# Fitting a minibinder to a Bacteroidales DUF551 protein

Let us begin with the surface the binder covered. On the target, a DUF551 domain-containing protein from Bacteroidales, it ran from the face of a helix, across several strands, to a short helix and tail at the C-terminus. The binder was a 63-residue minibinder with three helices.

The target sequence: MKQTIKEAAREAIHKHYNCNGTYPCSEREYCEHCNGHNTAFDCCECGADEFKEGFIAGANWHINSVWHKTKDEVPQAHGEYENEHYPQIPCLVYGKLSTGTGYGVRYWNVTEQCWDDEECDDYECSKDAIEEWAYLDDLILTE

The starting binder: SNYAMALFAILAKRIFERNDSTDGAIDVLLKIIKYPTKKKGLDKDRMLSVMEEQLSIFKKKNQ

Predicted structure:
Amino acid sequence: MKQTIKEAAREAIHKHYNCNGTYPCSEREYCEHCNGHNTAFDCCECGADEFKEGFIAGANWHINSVWHKTKDEVPQAHGEYENEHYPQIPCLVYGKLSTGTGYGVRYWNVTEQCWDDEECDDYECSKDAIEEWAYLDDLILTE
Amino acid sequence: SNYAMALFAILAKRIFERNDSTDGAIDVLLKIIKYPTKKKGLDKDRMLSVMEEQLSIFKKKNQ
């Protein structure tokens, strides 16, 4: 199975409108899903285009909204980490890492106020080495 | 869910595009896929498929 954001949006449209057709609609006869189009129409009156555009915009907004700039804030102990004696918060970070410039999994050490390595074993870098970060918990959705 | 996989696809594409090496990007994505979570229903096989598709797309763009 292969999935791009456009394919996911199309699947969501089909589920929402219970529509098996390709969008734009090519039905030659009345279609109760889109409330009446034939091959002369390029759009669906049921709002399938608007739904697709909204789905894609929402997904992009969502993934862009999870990032925090290290200059403004650092990770905080949240959820299960609030009760940890020595919280190490798993994050996806962007910066100049020992593994190269780019993204990496690192743990914010709340006690030491620094980034620990991807194995959560040792110090990796100071606060300011990381440009931006996101909680891993905000990046992984199961629903 | 399809939304969750769409989010992961966007993330994978970004990681492949911005990391210094493709192997490094794969390692990061595998760490994310393997991350333990309390949420039930996480489809790790589907996440692996999404990563592989984004890798294929990235490689074709950079031939």

Every structure and outcome here was computed, and none was checked by experiment. A script chose the swaps, making each variant from the best design so far, the incumbent.

## 1. Binder positions 7 and 59

Given p.Leu7Gln/p.Lys59Leu, the model expected essentially unaltered binding. In helix 1, Leu7 had rested against the target's Ala59, His62, Ile63 and Leu141. Glutamine gave up Ala59 and Ile63 but hydrogen-bonded to His62 and the Leu141 backbone, perhaps an even trade. Binder position 59, in helix 3, made no lasting contact either way. The starting design stayed.

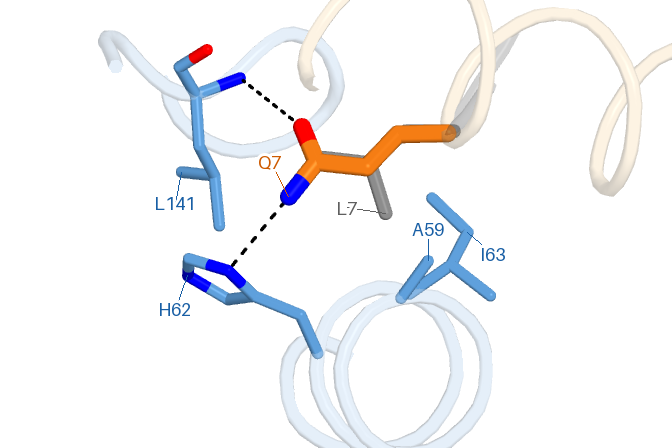
The p.Leu7Gln swap beside Ala59, His62, Ile63 and Leu141, with the old side chain gray, the new one orange and target residues blue. Each close-up shows one of several predicted models, with close polar atoms joined by dashes; the text counts only contacts that most of the models share.

## 2. Binder positions 4 and 38

For p.Ala4Ile/p.Lys38Arg, predicted binding was on par with the incumbent's. The larger Ile4 reached the target's Thr142 as well as Leu141, while Arg38, in helix 2, lost lysine's salt bridge to the target's Glu80. The effects may have cancelled, and neither swap was kept.

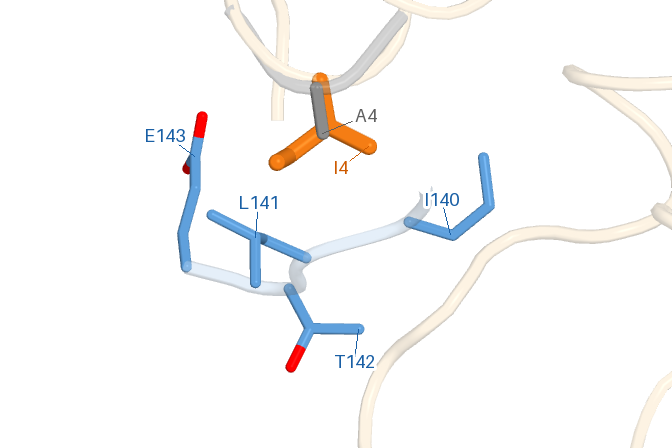
The p.Ala4Ile swap near the target's Leu141 and Thr142.

## 3. Binder positions 3 and 40

With p.Tyr3Phe/p.Lys40Tyr, the modelled interface bound better. Lacking a hydroxyl, Phe3 lost the hydrogen bonds to the target's Gly58 and His62, but its ring still covered Phe55, Gly58 and Ala59. In helix 2, Lys40 had offered only a backbone hydrogen bond to the target's Thr142; tyrosine lay against that residue and hydrogen-bonded to Asp137. The pair shared the credit and became the incumbent.

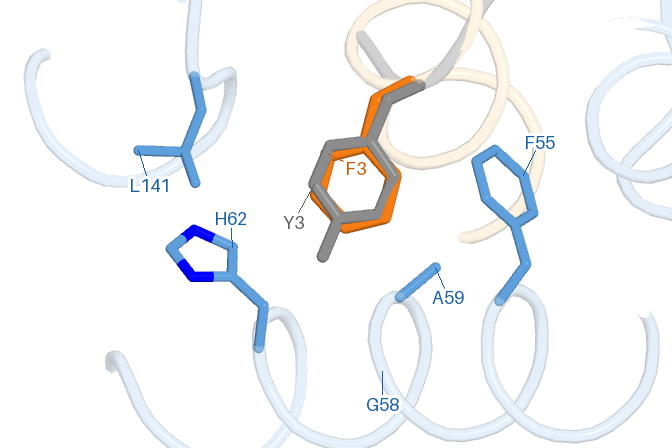
The p.Tyr3Phe swap with the target's Phe55, Gly58, Ala59 and His62.

## 4. Binder positions 10 and 20

Next came p.Ile10Tyr/p.Asp20Ile: predicted binding deteriorated. Ile10 had nestled among the target's Ile5, Ala59, Asn60 and Ile63, whereas tyrosine kept only Ile63, suggesting a poor fit for a ring. In the loop after helix 1, Ile20 lost aspartate's hydrogen bonds to the target's Thr101 backbone and leaned on Gly100 instead. Both swaps were dropped.

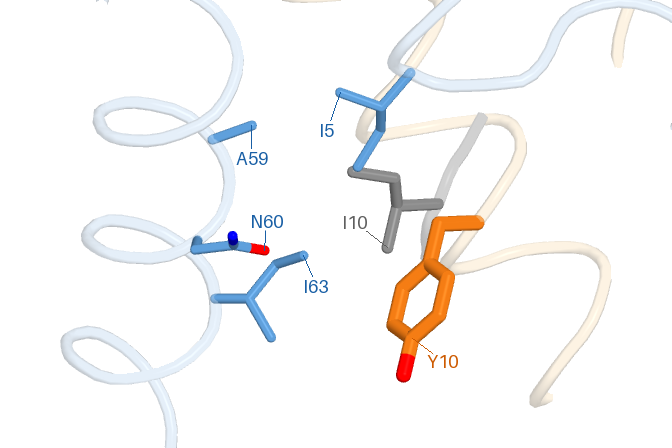
The p.Ile10Tyr swap among the target's Ile5, Ala59, Asn60 and Ile63.

## 5. Binder positions 7 and 28

Set against the incumbent, p.Leu7Gln/p.Val28Ala was indistinguishable in computed binding. Gln7 again exchanged some nonpolar contact for hydrogen bonds to the target's His62 and Leu141. In helix 2, the smaller Ala28 only grazed the target's Tyr103 and Gly104, where valine had sat snugly. The incumbent held.

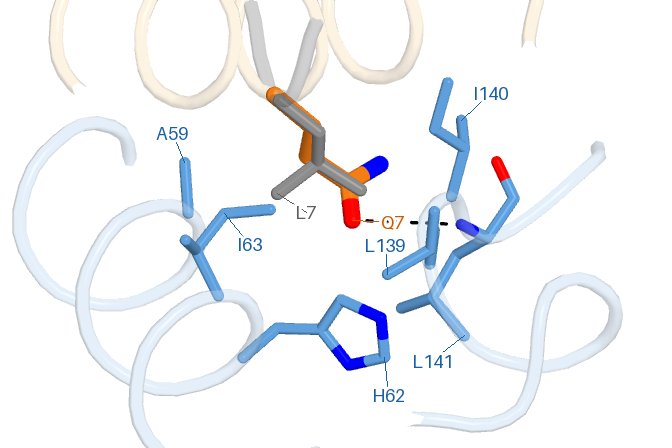
The p.Leu7Gln swap near the target's His62, Ile63 and Leu141.

## 6. Binder positions 35 and 46

The p.Tyr35Glu/p.Arg46Gln variant had diminished predicted binding. Tyr35, in helix 2, had lain against the target's Pro90, Leu136 and Asp137, hydrogen-bonding to Tyr81 and Asp137. Glutamate kept only Leu136 and found Tyr107; its charge may have been unwelcome near Asp137. In helix 3, Gln46 lost arginine's salt bridge to the target's Glu11. Neither swap survived.

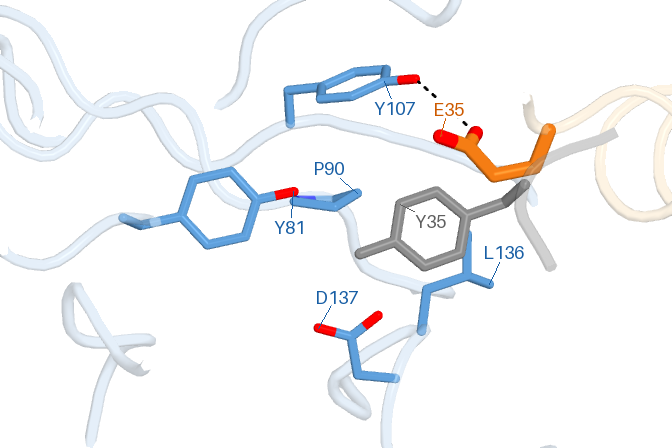
The p.Tyr35Glu swap with the target's Tyr81, Pro90, Tyr107, Leu136 and Asp137.

## 7. Binder positions 7 and 15

Given p.Leu7Phe/p.Ile15Asp, the model expected greatly diminished binding. It could not place the binder reliably, so we had no new contacts to read. Phenylalanine might have crowded leucine's site, or aspartate might have put a charge where Ile15 had met the ring of the target's Tyr103. The incumbent stayed.

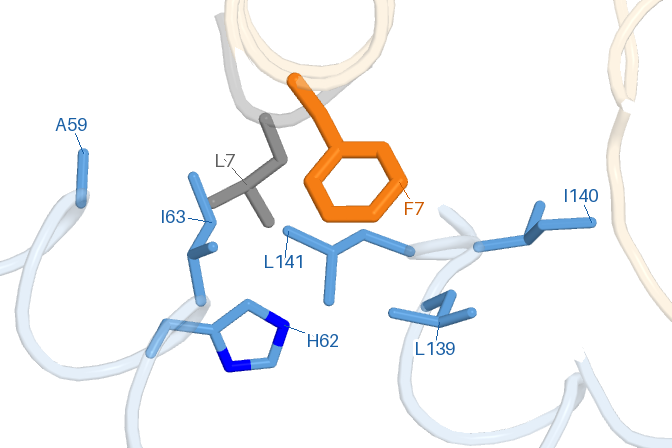
The p.Leu7Phe swap with the target's Ala59, His62, Ile63 and Leu141.

## 8. Binder positions 7 and 36

For p.Leu7Gln/p.Pro36Tyr, we expected binding stronger than the incumbent's. Gln7 left the target's His62 and Ile63 but hydrogen-bonded to the Leu141 backbone. Pro36, in helix 2, had made no lasting contact. Tyrosine there fitted against the target's Leu136, Asp137, Ile140 and Thr142, with hydrogen bonds to the backbone of Leu136, Asp137, Leu139 and Ile140. That new anchor was a plausible explanation, although neither swap was tested alone. This variant became the incumbent.

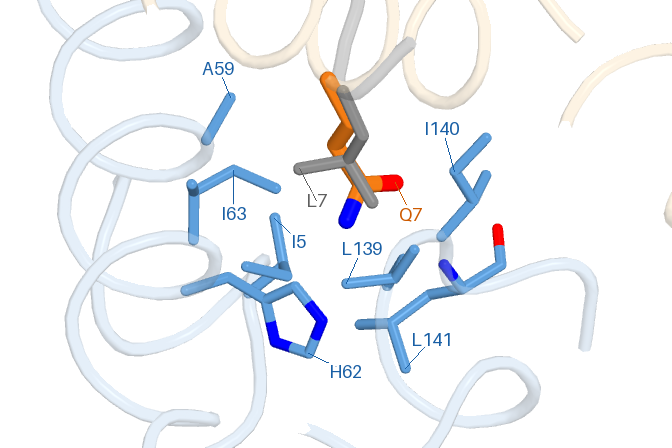
The p.Leu7Gln swap beside the target's Ala59, Ile140 and Leu141.

## 9. Binder positions 31 and 35

With p.Lys31Asn/p.Tyr35Ile, the modelled interface bound worse. In helix 2, the short, neutral Asn31 kept the target's Val105 but lost Glu118 and the salt bridge to Glu119. Ile35 retained only Leu136, giving up the target's Pro90 and the hydrogen bond to Asp137. Both side chains probably lacked reach, and both were discarded.

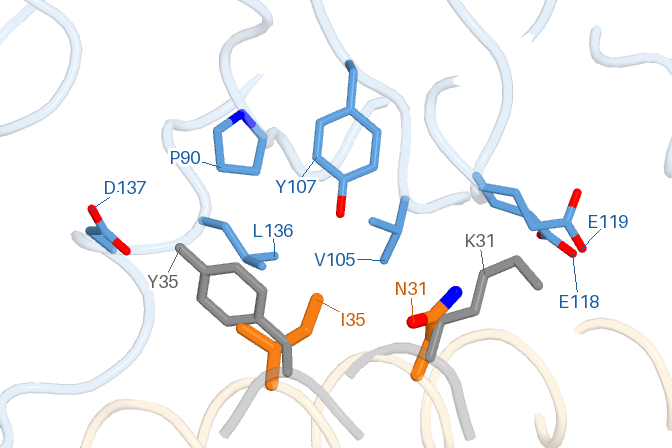
The p.Lys31Asn/p.Tyr35Ile swaps near the target's Pro90, Val105, Glu119, Leu136 and Asp137.

## 10. Binder positions 18 and 36

Then came p.Arg18Met/p.Tyr36Trp: predicted binding deteriorated sharply. In helix 1, Met18 still lay against the target's Tyr94 and Tyr103, but lost arginine's hydrogen bond to Tyr103 and salt bridge to Glu132. Trp36, bulkier and lacking a hydroxyl, kept a backbone hydrogen bond only to the target's Leu136. Either loss could have mattered, and the incumbent remained.

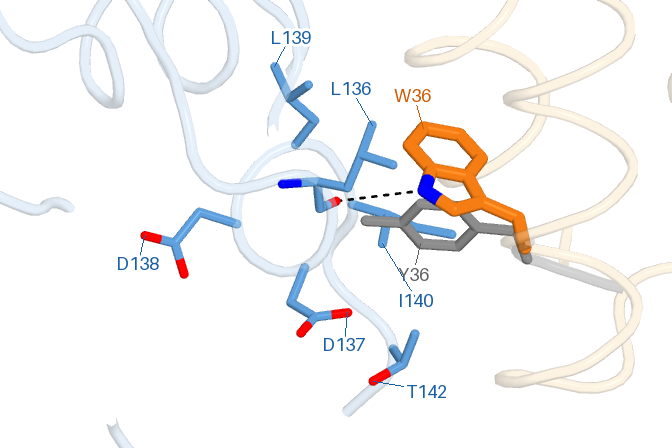
The p.Tyr36Trp swap with the target's Leu136, Asp137, Leu139 and Ile140.

## 11. Binder positions 2 and 3

Compared with the incumbent, p.Asn2Ser/p.Phe3Tyr was indistinguishable in computed binding. Position 2 only brushed the target's Phe55 with either residue. Tyr3 kept Phe55 but lost Gly58 and Ala59, so this site appeared to accept either ring. Nothing was carried forward.

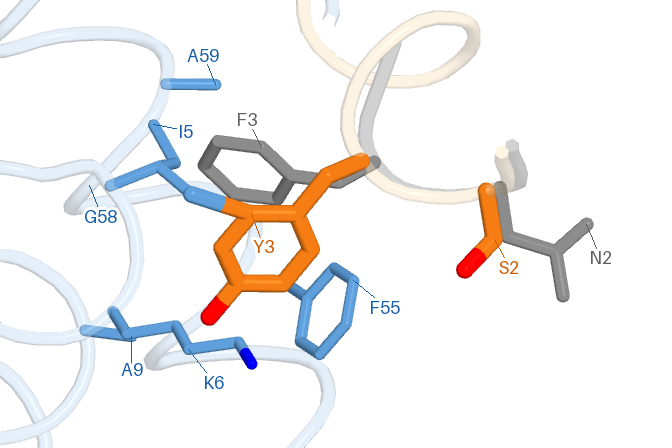
The p.Asn2Ser/p.Phe3Tyr swaps near the target's Phe55, Gly58 and Ala59.

## 12. Binder positions 14 and 31

The p.Arg14Lys/p.Lys31Arg variant preserved predicted binding. In helix 1, Lys14 stayed against the target's Tyr103 but lost the hydrogen bond to Asn64. Arg31 kept the bridge to the target's Glu119 and added a hydrogen bond to the Glu118 backbone. Both swaps conserved charge, which may explain the tie. The incumbent stood.

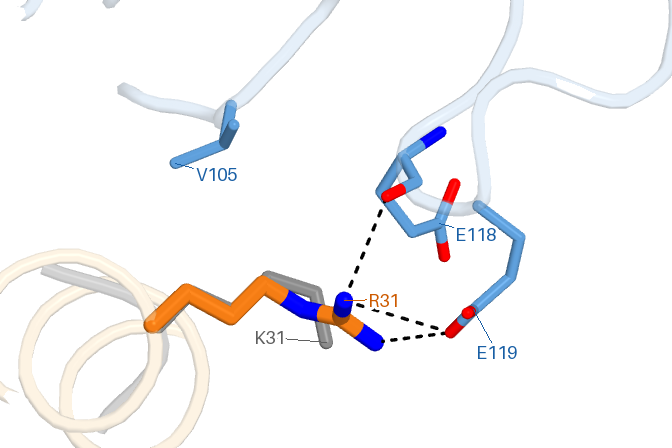
The p.Lys31Arg swap with the target's Val105, Glu118 and Glu119.

## 13. Binder positions 18 and 32

Given p.Arg18Gln/p.Ile32Trp, the model expected much weaker binding. Gln18 merely rested against the target's Tyr103, losing that hydrogen bond, Tyr94 and the Glu132 bridge. In helix 2, Trp32 left the target's Leu92 for Leu136 and Leu139. Its bulk may have disturbed the binder's Tyr36, which lost its hydrogen bond to the target's Ile140. The pair was dropped.

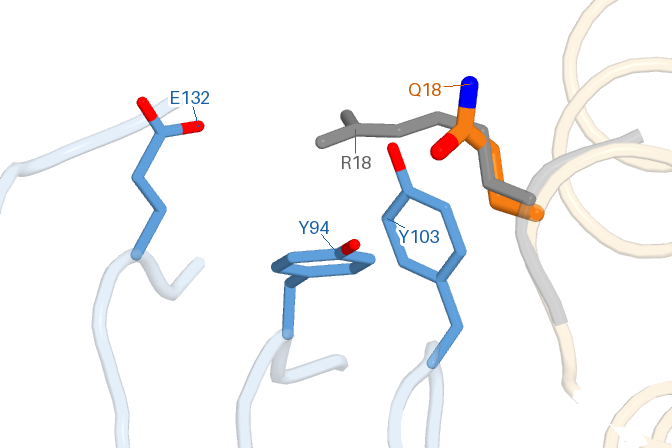
The p.Arg18Gln swap beside the target's Tyr94, Tyr103 and Glu132.

## 14. Binder positions 3 and 36

For p.Phe3Trp/p.Tyr36Trp, we expected binding weaker than the incumbent's. Trp3 kept the target's Phe55 but shifted from Gly58 and Ala59 toward Ile5 and Lys6. Trp36 touched the target's Leu139 and Ile140 with none of tyrosine's hydrogen bonds. Both variants carrying it had now fallen behind, hinting that the hydroxyl mattered. The incumbent held.

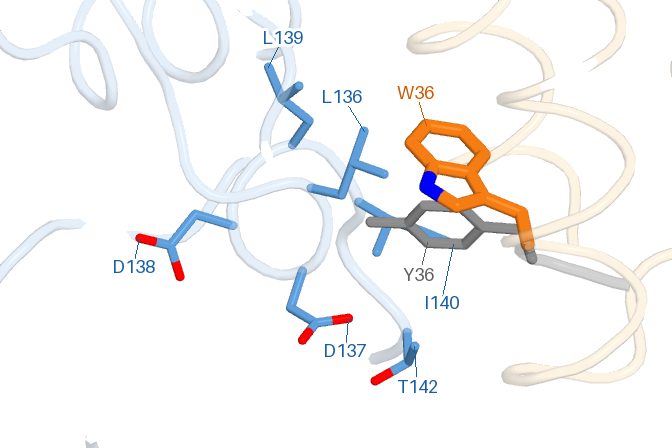
The p.Tyr36Trp swap near the target's Leu136, Leu139, Ile140 and Thr142.

## 15. Binder positions 18 and 19

With p.Arg18Lys/p.Asn19Lys, the modelled interface bound about the same. Lys18 stayed against the target's Tyr94 and Tyr103 without arginine's hydrogen bond or salt bridge, so those bonds appeared dispensable here. In the loop, Lys19 kept asparagine's hydrogen bond to the target's Tyr103 backbone and added others at Thr99 and Gly100, possibly compensating. Neither swap was adopted.

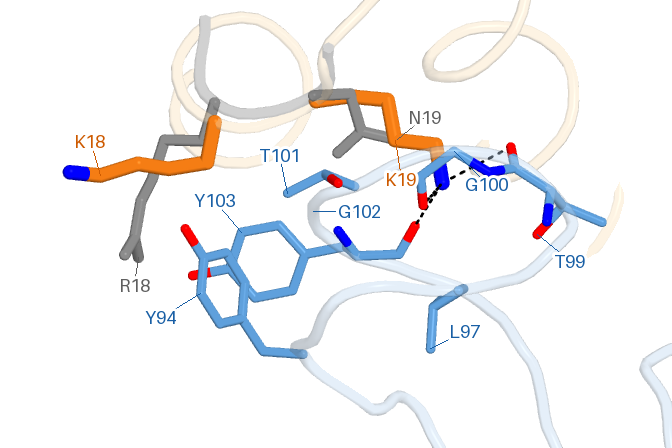
The p.Arg18Lys/p.Asn19Lys swaps with the target's Tyr94, Thr99, Gly100 and Tyr103.

## 16. Binder positions 11 and 40

We turned to p.Leu11Gln/p.Tyr40Arg: predicted binding deteriorated steeply. In helix 1, Leu11 had pressed against the target's Leu139, while glutamine only skimmed it and the nonpolar Ile63, Val66 and Trp67. Arg40 gained a salt bridge to the target's Asp137 and a hydrogen bond to Thr142. A polar group in an oily patch seemed the likelier cost, though the swaps were not separated. Both were discarded.

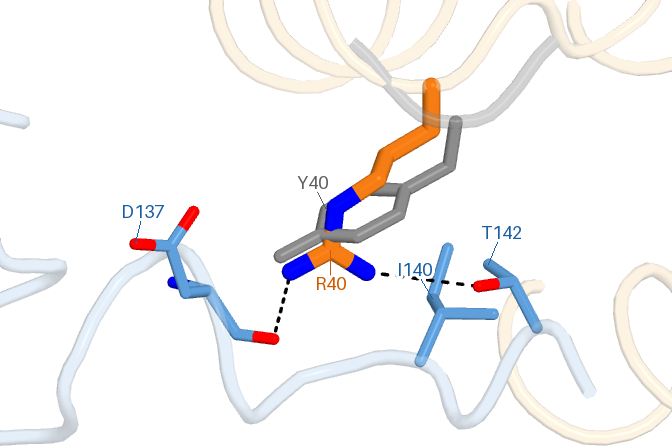
The p.Tyr40Arg swap beside the target's Asp137, Ile140 and Thr142.

## 17. Binder positions 31 and 42

Set beside the incumbent, p.Lys31Arg/p.Leu42Ile was indistinguishable in computed binding. Arg31 again held the target's Glu119 and bonded to the Glu118 backbone. In the loop after helix 2, Ile42 loosened leucine's contact with the target's Thr142, with no evident net cost. The incumbent remained.

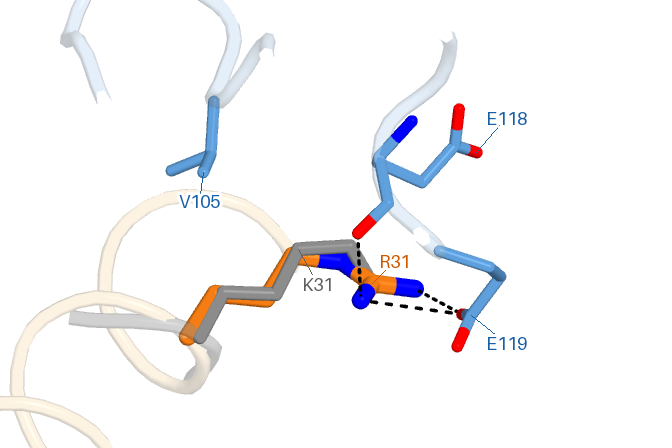
The p.Lys31Arg swap near the target's Val105, Glu118 and Glu119.

## 18. Binder positions 7 and 31

The p.Gln7Val/p.Lys31Tyr variant preserved predicted binding. Val7 gave up the hydrogen bond to the target's Leu141 and settled against Ala59, His62 and Ile63. Tyr31 lost the Glu119 bridge but reached the target's Leu136 and hydrogen-bonded to Tyr107 and the Glu118 backbone. Reach and hydrogen bonding could apparently stand in for charge. The incumbent stayed.

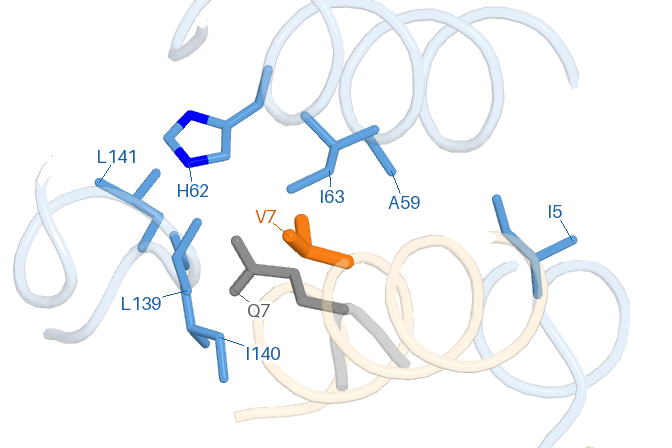
The p.Gln7Val swap with the target's Ala59, His62, Ile63 and Leu141.

## 19. Binder positions 7 and 19

Given p.Gln7Arg/p.Asn19Phe, the model expected greatly diminished binding. Arg7 left the target's Ala59 and hydrogen-bonded to His62 and the backbone of Asp138, Leu139 and Ile140, bringing charge into a largely nonpolar site. Phe19 touched the target's Tyr103 without bonding to its backbone, and the binder's neighboring Asp20 lost its hold on Thr101. That loosened loop may have outweighed the new bonds. Neither swap was kept.

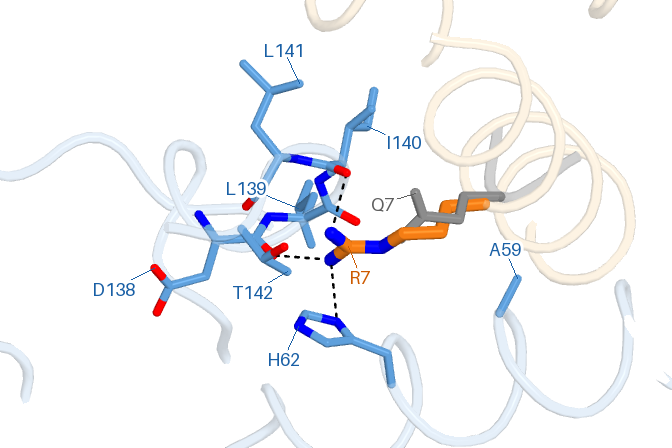
The p.Gln7Arg swap beside the target's His62, Asp138, Leu139 and Ile140.

## What the predictions favored

The best design was variant 8, carrying p.Tyr3Phe/p.Leu7Gln/p.Pro36Tyr/p.Lys40Tyr. Its interface was modelled with confidence, and its predicted binding far exceeded that of the starting binder.

The final sequence: SNFAMAQFAILAKRIFERNDSTDGAIDVLLKIIKYYTKKYGLDKDRMLSVMEEQLSIFKKKNQ

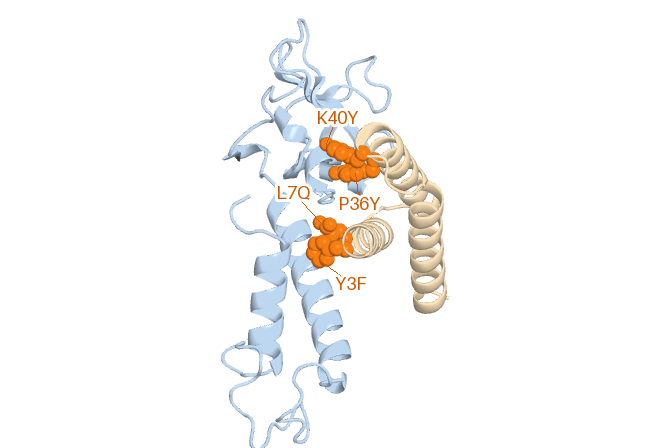
The whole final complex, with the target pale blue, the binder pale orange and side chains that differ from the start as orange spheres.

So what did this target want? Since swaps came in pairs, our answers were inferences. Along helix 1, the predictions favored phenylalanine or tyrosine at binder position 3, against the target's Phe55, and aliphatic side chains at 10, 11 and 15, against its Ile63, Leu139 and Tyr103. Position 7 accepted leucine, glutamine or valine. Position 18 suited arginine or lysine across the target's Tyr94 and Tyr103, and the following loop did best with polar residues at 19 and 20 bonding to the target's backbone.

Along helix 2, they favored tyrosines at 35, 36 and 40, combining ring contact with hydrogen bonds around the target's Leu136 to Thr142. They also favored isoleucine at 32 and a long hydrogen-bonding side chain at 31, near the target's Glu118 and Glu119.

The choices to avoid were those found in variants with weaker predicted binding: tryptophan at 3, 32 or 36, phenylalanine or arginine at 7, a ring at 10, polar residues at 11 or 15, neutral ones at 18, nonpolar ones at 19 or 20, a short side chain at 31, and loss of the ring at 35.